Reading a nanobody interface with TusB

The binder, a 122-residue nanobody, covers a patch of Protein TusB where strands, loops and helices meet, mixing hydrophobic side chains with charged and polar ones. All structures and binding effects here come from computation, and none has been measured.

Target sequence: MLHTLHRSPWLTDFAALLRLLSEGDELLLLQDGVTAAVDGNRYLESLRNAPIKVYALNEDLIARGLTGQISNDIILIDYTDFVRLTVKHPSQMAW

Starting nanobody: QVQLQESGGGLVQAGGSLRLSCAASGTIKDSDLLGWYRQAPGKERELVAGISYLGSAKYADSVKGRFTISRDNAKNTVYLQMNSLKPEDTAVYYCAVIRNSIDFSVSNVNYWGQGTQVTVSS

A model of the two together, with the target as the first chain:
């Protein structure tokens, strides 16, 4: 399953998101959700402990001026990779 | 620490083909971009092709339609299939790793291989 985070992690039930992550799931950070990728963010530590890959759309980081601040544990993607990721996961859950 | 080892270079006639391989040893991250760059005598090093973890590829205009980049994430290996080679493709070809960016500019490269010579005779 592909989980997508569209809002800042402090505006969503992040604990519920973490509990629903299963092996083979992936997380994609979009829009304001890309703020979870900022290095030194406490929500990022929780994601590092999860057995899943975390992606962030680079266009949304550029729009928010965050491109120099992102943890190297986060896989930066463009729209081509975004499409590839959505094809990989037929089931999706938005947060 | 990452070490990169290129192979597959050599001498080939114009119109021929070569396949370059680059094996990465050490810690490679899923967030790493892999690329092939080249440097001809008297010229600056330039991007030939780059590829993301998910397989999104970028090519220099001079090689589009002739070269194909691919990666095997399980083996930490990147390949460059070079078809319809021209004398202008003669250069040293370098494998590269870029960390924490989606930009293939030479200034963003974190690790370089030692290079492999490709020579295309007319």
């Amino acid at each position: 399953m592909l989980h997508t985070l569209h809002r800042s992690p402090w505006l969503t039930d992040f604990a519920a998101l973490l509990r629903l992550l299963s092996e083979g799931d992936e997380l994609l950070l979009l829009q304001d959700g890309v703020t979870a990728a900022v290095d030194g963010n406490r929500y990022l530590e929780s994601l590092r402990n999860a057995p899943i890959k975390v992606y962030a759309l680079n266009e949304d980081l550029i729009a928010r001026g965050l491109t120099g601040q992102i943890s190297n544990d986060i896989i930066l993607i463009d729209y081509t990779d975004f499409v590839r990721l959505t094809v990989k996961h037929p089931s999706q859950m938005a947060w | 620490q990452v070490q990169l080892q290129e192979s597959g270079g050599g001498l080939v006639q114009a119109g021929g083909s070569l396949r370059l391989s680059c094996a990465a040893s050490g810690t490679i991250k899923d967030s790493d971009l892999l690329g092939w760059y080249r440097q001809a005598p008297g010229k600056e090093r330039e991007l030939v092709a780059g590829i993301s973890y998910l397989g999104s590829a970028k090519y220099a205009d001079s090689v589009k339609g002739r070269f194909t980049i691919s990666r095997d994430n399980a083996k930490n290996t990147v390949y460059l299939q070079m078809n319809s080679l021209k004398p202008e493709d003669t250069a040293v070809y370098y494998c590269a790793v870029i960390r924490n960016s989606i930009d293939f500019s030479v200034s963003n490269v974190n690790y370089w291989g030692q290079g492999t010579q490709v020579t295309v005779s007319s």

Numbering runs sequentially along each chain, without an antibody numbering scheme. Edits are always in the binder, and each candidate is compared with the parent, the best design so far.

1. Ser31Asn/Leu54Ile changes two loops. In CDR1, Ser31 hydrogen-bonds to the target's Asn72 backbone and touches Ile75; in CDR2, Leu54 rests against target Tyr55 and Asp81. What is the verdict? Result: detrimental, in the prediction. No reliable pose emerges, and neither edit can be singled out.

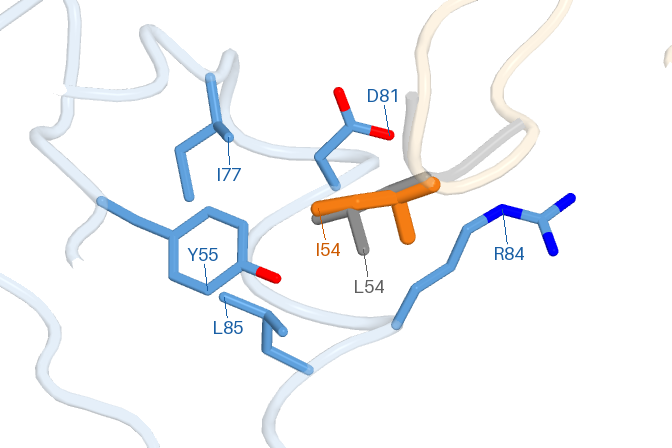
Leu54Ile beside target Tyr55, Ile77, Asp81, Arg84 and Leu85, with the old side chain gray, the new one orange and target residues blue. The close-ups each come from a single predicted structure, whose polar contacts are dashed; some don't hold up in repeat predictions, and the text doesn't count them.

2. Ser101Thr alters a CDR3 residue that only grazes target Leu76. Should we worry about binding? Result: no, it is predicted to improve, and this becomes the parent. Threonine also just grazes Leu76, but binder Ser56 gains a hydrogen bond to target Asp78. The branched side chain may steady the loop.

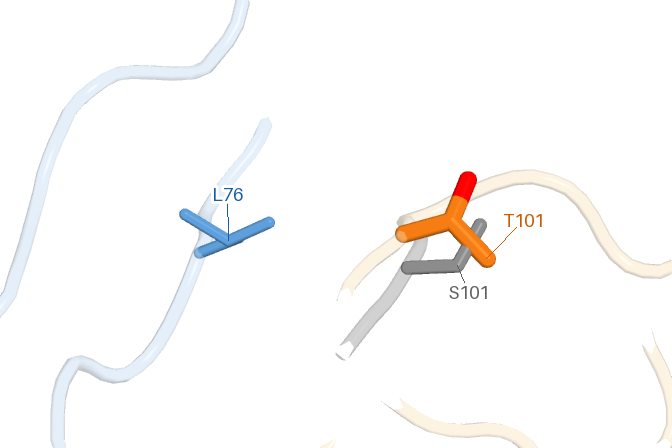
Ser101Thr near target Leu76.

3. Ile102Leu reshapes a CDR3 side chain lying against target Asn58, Leu76 and Asp78. Does the binder hold on differently? Result: yes, its modelled hold is better, and the edit is kept. Leucine retains those contacts and adds target Ile77, while binder Leu54 reaches target Leu85. Moving the branch outward probably improves the fit.

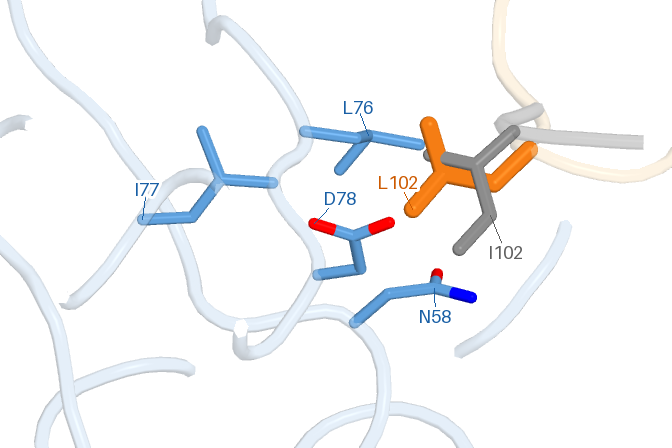
Ile102Leu with target Asn58, Leu76, Ile77 and Asp78.

4. Gly55Tyr/Ser56Leu enlarges two CDR2 residues. Gly55's backbone bonds to target Arg84, while Ser56 bonds to target Asp78 and Asp81 and touches Thr80. Will TusB be bound less tightly? Result: yes, much less, by prediction. There is no dependable pose. Either bulky replacement might crowd this polar stretch.

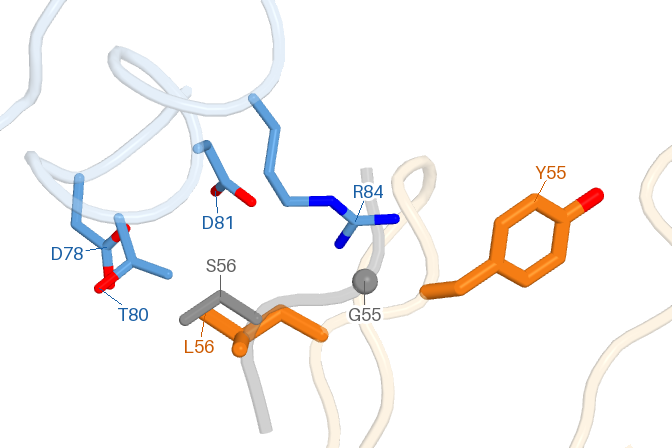
Gly55Tyr/Ser56Leu with target Asp78, Thr80, Asp81 and Arg84.

5. Lys29Leu replaces a CDR1 lysine that touches target Asn72 and forms a salt bridge with Asp73. Beneficial, detrimental or neutral? Result: computed as neutral, so the parent stays. Leucine keeps the Asn72 contact, and binder Asn100 now hydrogen-bonds there. The lost salt bridge appears dispensable.

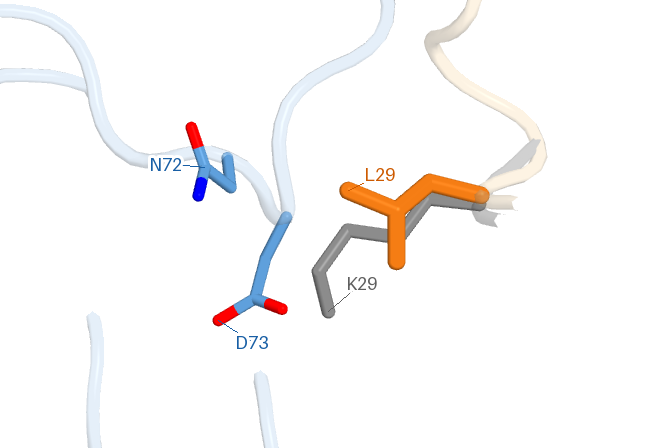
Lys29Leu near target Asn72 and Asp73.

6. Tyr53Lys removes a CDR2 ring that lies against target Lys53 and Ile75 and hydrogen-bonds to the former. What is the verdict? Result: predicted to be strongly detrimental. The new lysine sits close to the target's Lys53, and binder Lys29 loses its contacts. Repulsion and lost packing probably both contribute.

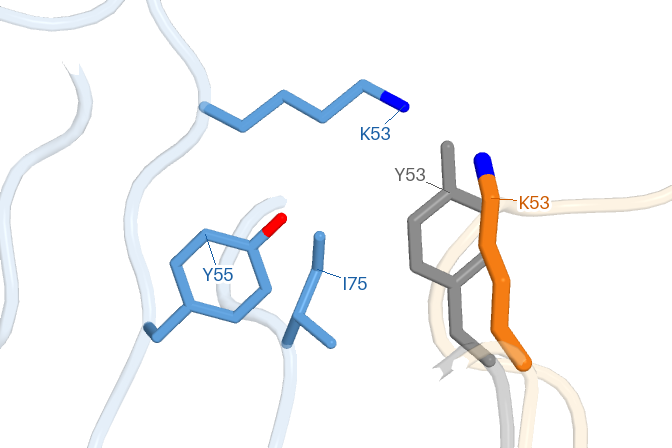
Tyr53Lys with target Lys53, Tyr55 and Ile75.

7. Lys29Ser/Gly55Glu changes the lysine touching target Asn72 and Asp73 and the glycine bonded to target Arg84. Is there cause for worry? Result: yes, binding is predicted to worsen. Ser29 hardly reaches Asn72, and Glu55 keeps the backbone bond without gaining a salt bridge. Either edit could be responsible.

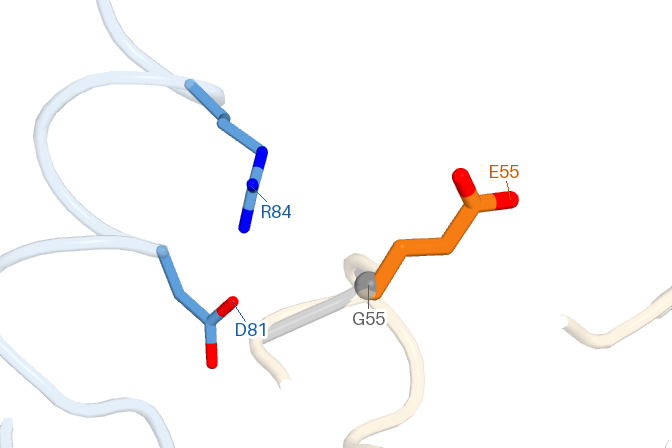
Gly55Glu near target Asp81 and Arg84.

8. Ser52Gly removes a CDR2 hydroxyl that bonds to target Asp81. Does the hold change? Result: not really in the model, and the parent stands. Glycine makes no lasting contact, and binder Ser56 and Asn100 lose some packing. This hydrogen bond seems to contribute little.

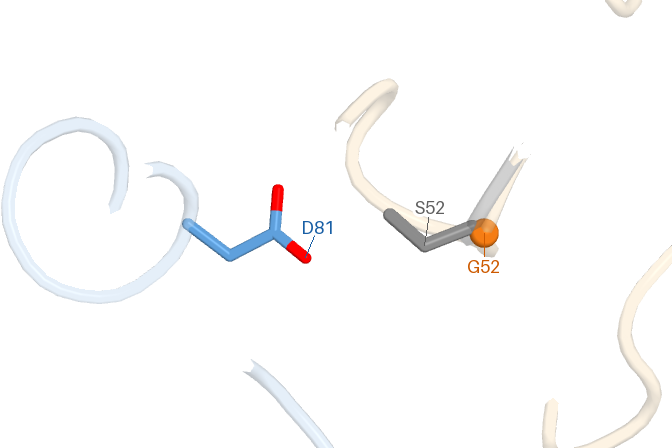
Ser52Gly near target Asp81.

9. Thr101Asp puts a charge on the residue grazing target Leu76. Will binding be looser? Result: yes, far looser, as computed. No convincing pose is found. A carboxylate may be unwelcome beside a hydrophobic residue on a partly acidic surface, though the contacts cannot confirm this.

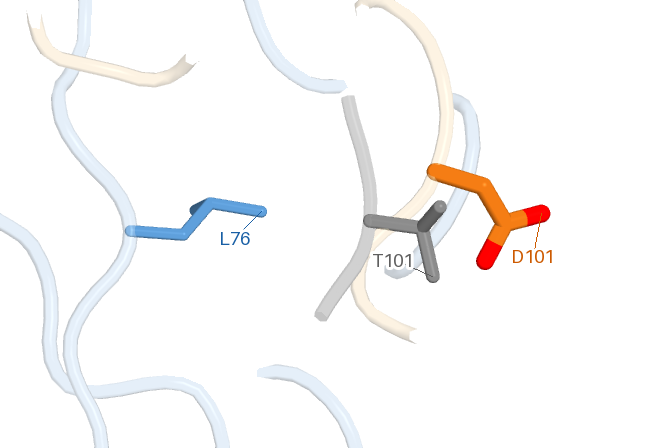
Thr101Asp overlaid on the parent's pose, near target Leu76.

10. Leu33Val/Ile98Val shortens side chains in CDR1 and CDR3, neither in steady contact with TusB. Which label fits: beneficial, detrimental or neutral? Result: predicted beneficial, and both edits carry forward. The valines also stay off the target, but binder Leu54 gains contact with target Ile77 and a backbone bond to Arg84, while binder Leu102 leaves target Asp78. The pair may let the loops settle differently.

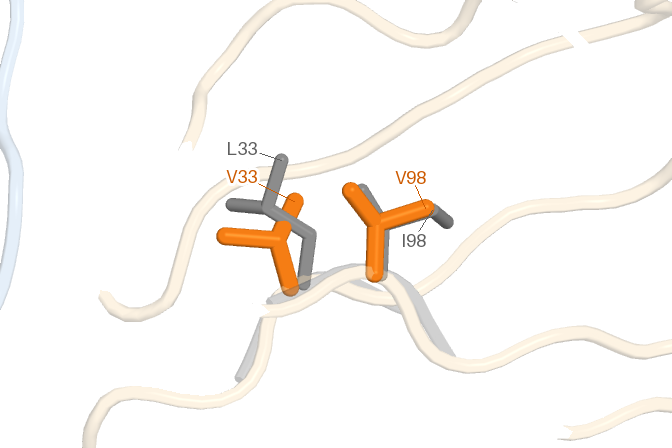
Leu33Val/Ile98Val, with no target residue close enough to draw.

11. Lys29Leu/Thr101Gly replaces the lysine, now bonded to target Asn72 as well as Asp73, and the threonine skimming target Leu76. What is the verdict? Result: detrimental in the model. Leu29 still touches Asn72 but loses both polar links, and Gly101 remains marginal. Lys29Leu alone was neutral on an earlier parent, which tentatively points to glycine loosening CDR3.

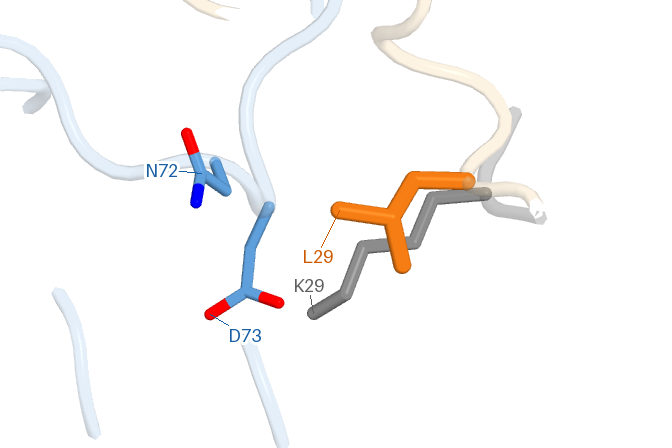
Lys29Leu with target Asn72 and Asp73.

12. Ser52Glu lengthens and charges the side chain bonded to target Asp81. Should we fear for binding? Result: yes, it is predicted to worsen greatly. Glutamate lands near target Asp78 and Asp81. Since glycine was tolerated, repulsion is a likelier cause than the missing hydroxyl.

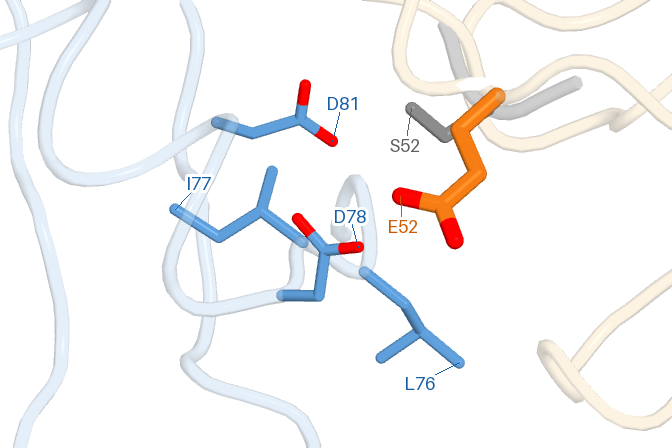
Ser52Glu with target Leu76, Ile77, Asp78 and Asp81.

13. Leu102Tyr puts a ring where leucine meets target Asn58, Leu76 and Ile77. Does the binder hold on differently? Result: yes, it loses much of its predicted hold. Tyrosine gains a hydrogen bond to target Asp78 but gives up Ile77, and binder Leu54 loses its bond to target Arg84. The ring probably fits too poorly for one new bond to compensate.

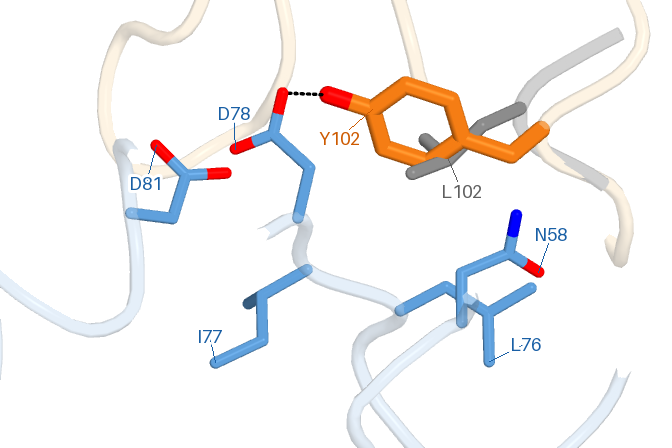
Leu102Tyr with target Asn58, Leu76, Ile77, Asp78 and Asp81.

14. Leu54Asp replaces a leucine nestled against target Tyr55, Ile77, Asp81 and Leu85, its backbone bonded to Arg84. Will TusB be held less tightly? Result: yes, much less, in the model. No trustworthy pose appears. Aspartate would bring negative charge into a largely hydrophobic site beside Asp81, a likely mismatch.

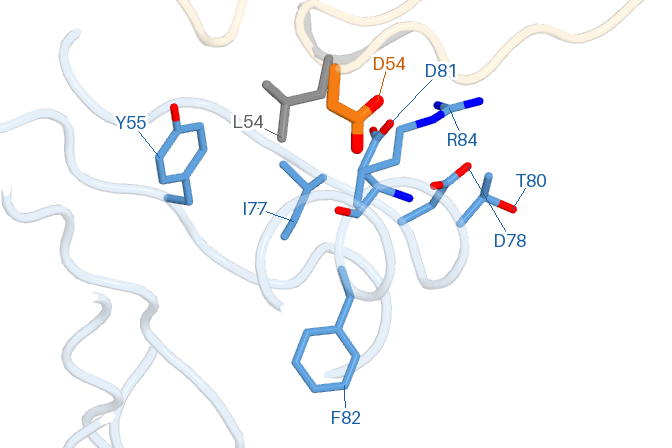
Leu54Asp overlaid on the parent's pose, among target Tyr55, Ile77, Asp78, Asp81 and Arg84.

15. Leu54Arg places a positive charge among the same target neighbors. Beneficial, detrimental or neutral? Result: computed as strongly detrimental. Arginine keeps Tyr55, Asp81 and the backbone bond, but loses Ile77 and Leu85 and approaches target Lys88. Lost hydrophobic packing and repulsion plausibly combine.

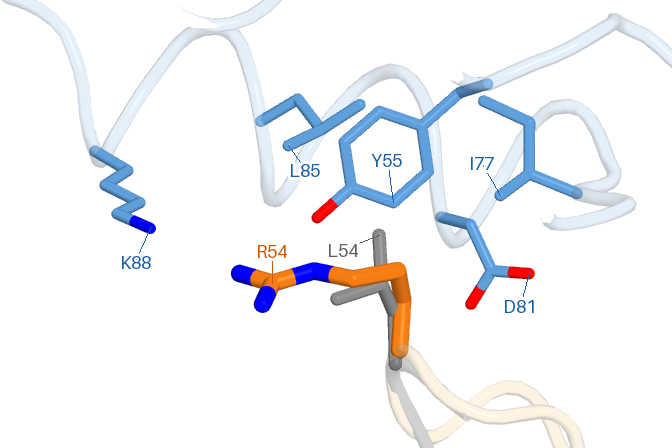
Leu54Arg with target Tyr55, Ile77, Asp81, Leu85 and Lys88.

16. Ser52Asn swaps the hydroxyl bonded to target Asp81 for an amide. What is the verdict? Result: predicted detrimental. Asparagine bonds to both Asp81 and the target's Leu76 backbone, yet binder Gly55 and Ser56 lose their backbone bonds to target Arg84 and Asp81. The larger side chain may displace the loop.

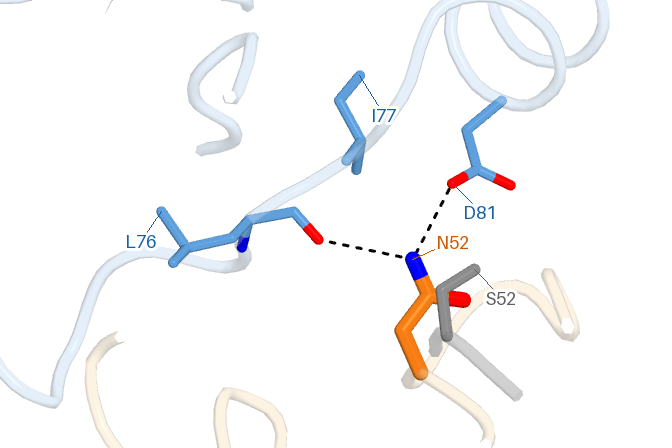
Ser52Asn with target Leu76, Ile77 and Asp81.

17. Leu54Glu offers a longer acid in place of the leucine touching target Tyr55, Ile77, Asp81 and Leu85. Is worry justified? Result: yes, expected binding falls sharply. The model finds no secure pose, which suggests that extra reach does not make a charge acceptable here.

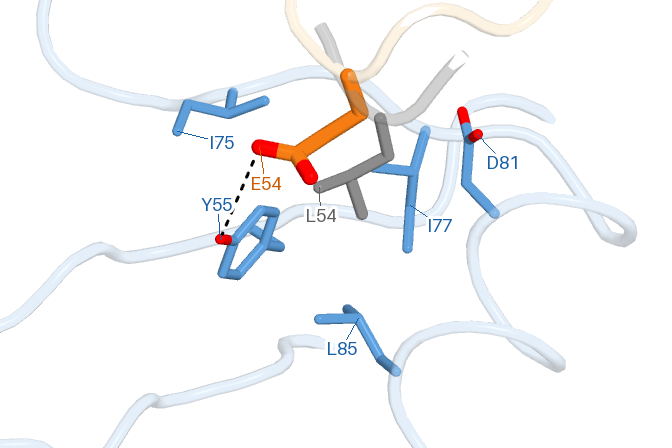
Leu54Glu with target Tyr55, Ile75, Ile77, Asp81 and Leu85.

18. Tyr53Ala/Ser56Thr changes the ring covering target Lys53 and Ile75 and the serine contacting target Asp78, Thr80 and Asp81. Does the hold change? Result: yes, it is predicted to be far weaker. Ala53 scarcely reaches Ile75, which binder Asp30 also stops touching. Thr56 bonds to target Asp81 and Arg84 but loses Asp78. The missing ring is a plausible cause, though the edits are not separated.

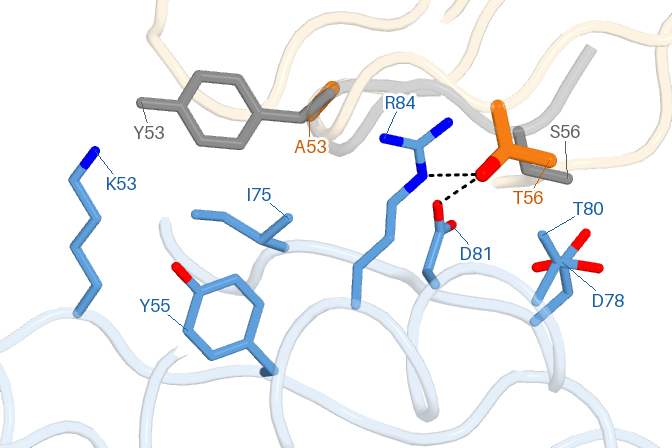
Tyr53Ala/Ser56Thr with target Lys53, Ile75, Asp78, Thr80, Asp81 and Arg84.

The best design overall is candidate 10, which carries Leu33Val/Ile98Val/Ser101Thr/Ile102Leu. It is predicted to bind far better than the starting nanobody, with a confidently modelled interface.

Final nanobody: QVQLQESGGGLVQAGGSLRLSCAASGTIKDSDVLGWYRQAPGKERELVAGISYLGSAKYADSVKGRFTISRDNAKNTVYLQMNSLKPEDTAVYYCAVVRNTLDFSVSNVNYWGQGTQVTVSS

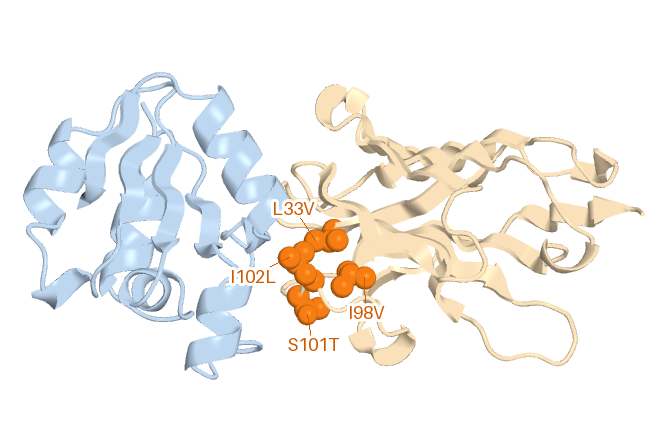
The final complex, with the target pale blue, the binder pale orange and side chains that differ from the start as orange spheres.

Against this face of TusB, the predictions favor three well-fitted binder side chains: Leu54 against target Tyr55, Ile77 and Leu85; Leu102 against target Asn58, Leu76 and Ile77; and Tyr53 over target Lys53 and Ile75. Around them, they favor a small residue at binder position 52, with Gly55 and Ser56 retained to hydrogen-bond with target Asp78, Asp81 and Arg84. Binder Asp30 pairs with target Lys53 and Ser31 bonds to the target's Asn72 backbone, though neither is tested alone, while the Lys29 salt bridge looks optional. Threonine at 101 and the valine pair at 33 and 98 seem to help indirectly.

The predictions disfavor either charge at binder position 54, acids at 52 or 101, lysine at 53 and tyrosine at 102. They also caution against gaining one hydrogen bond at the expense of the packing or backbone bonds around it.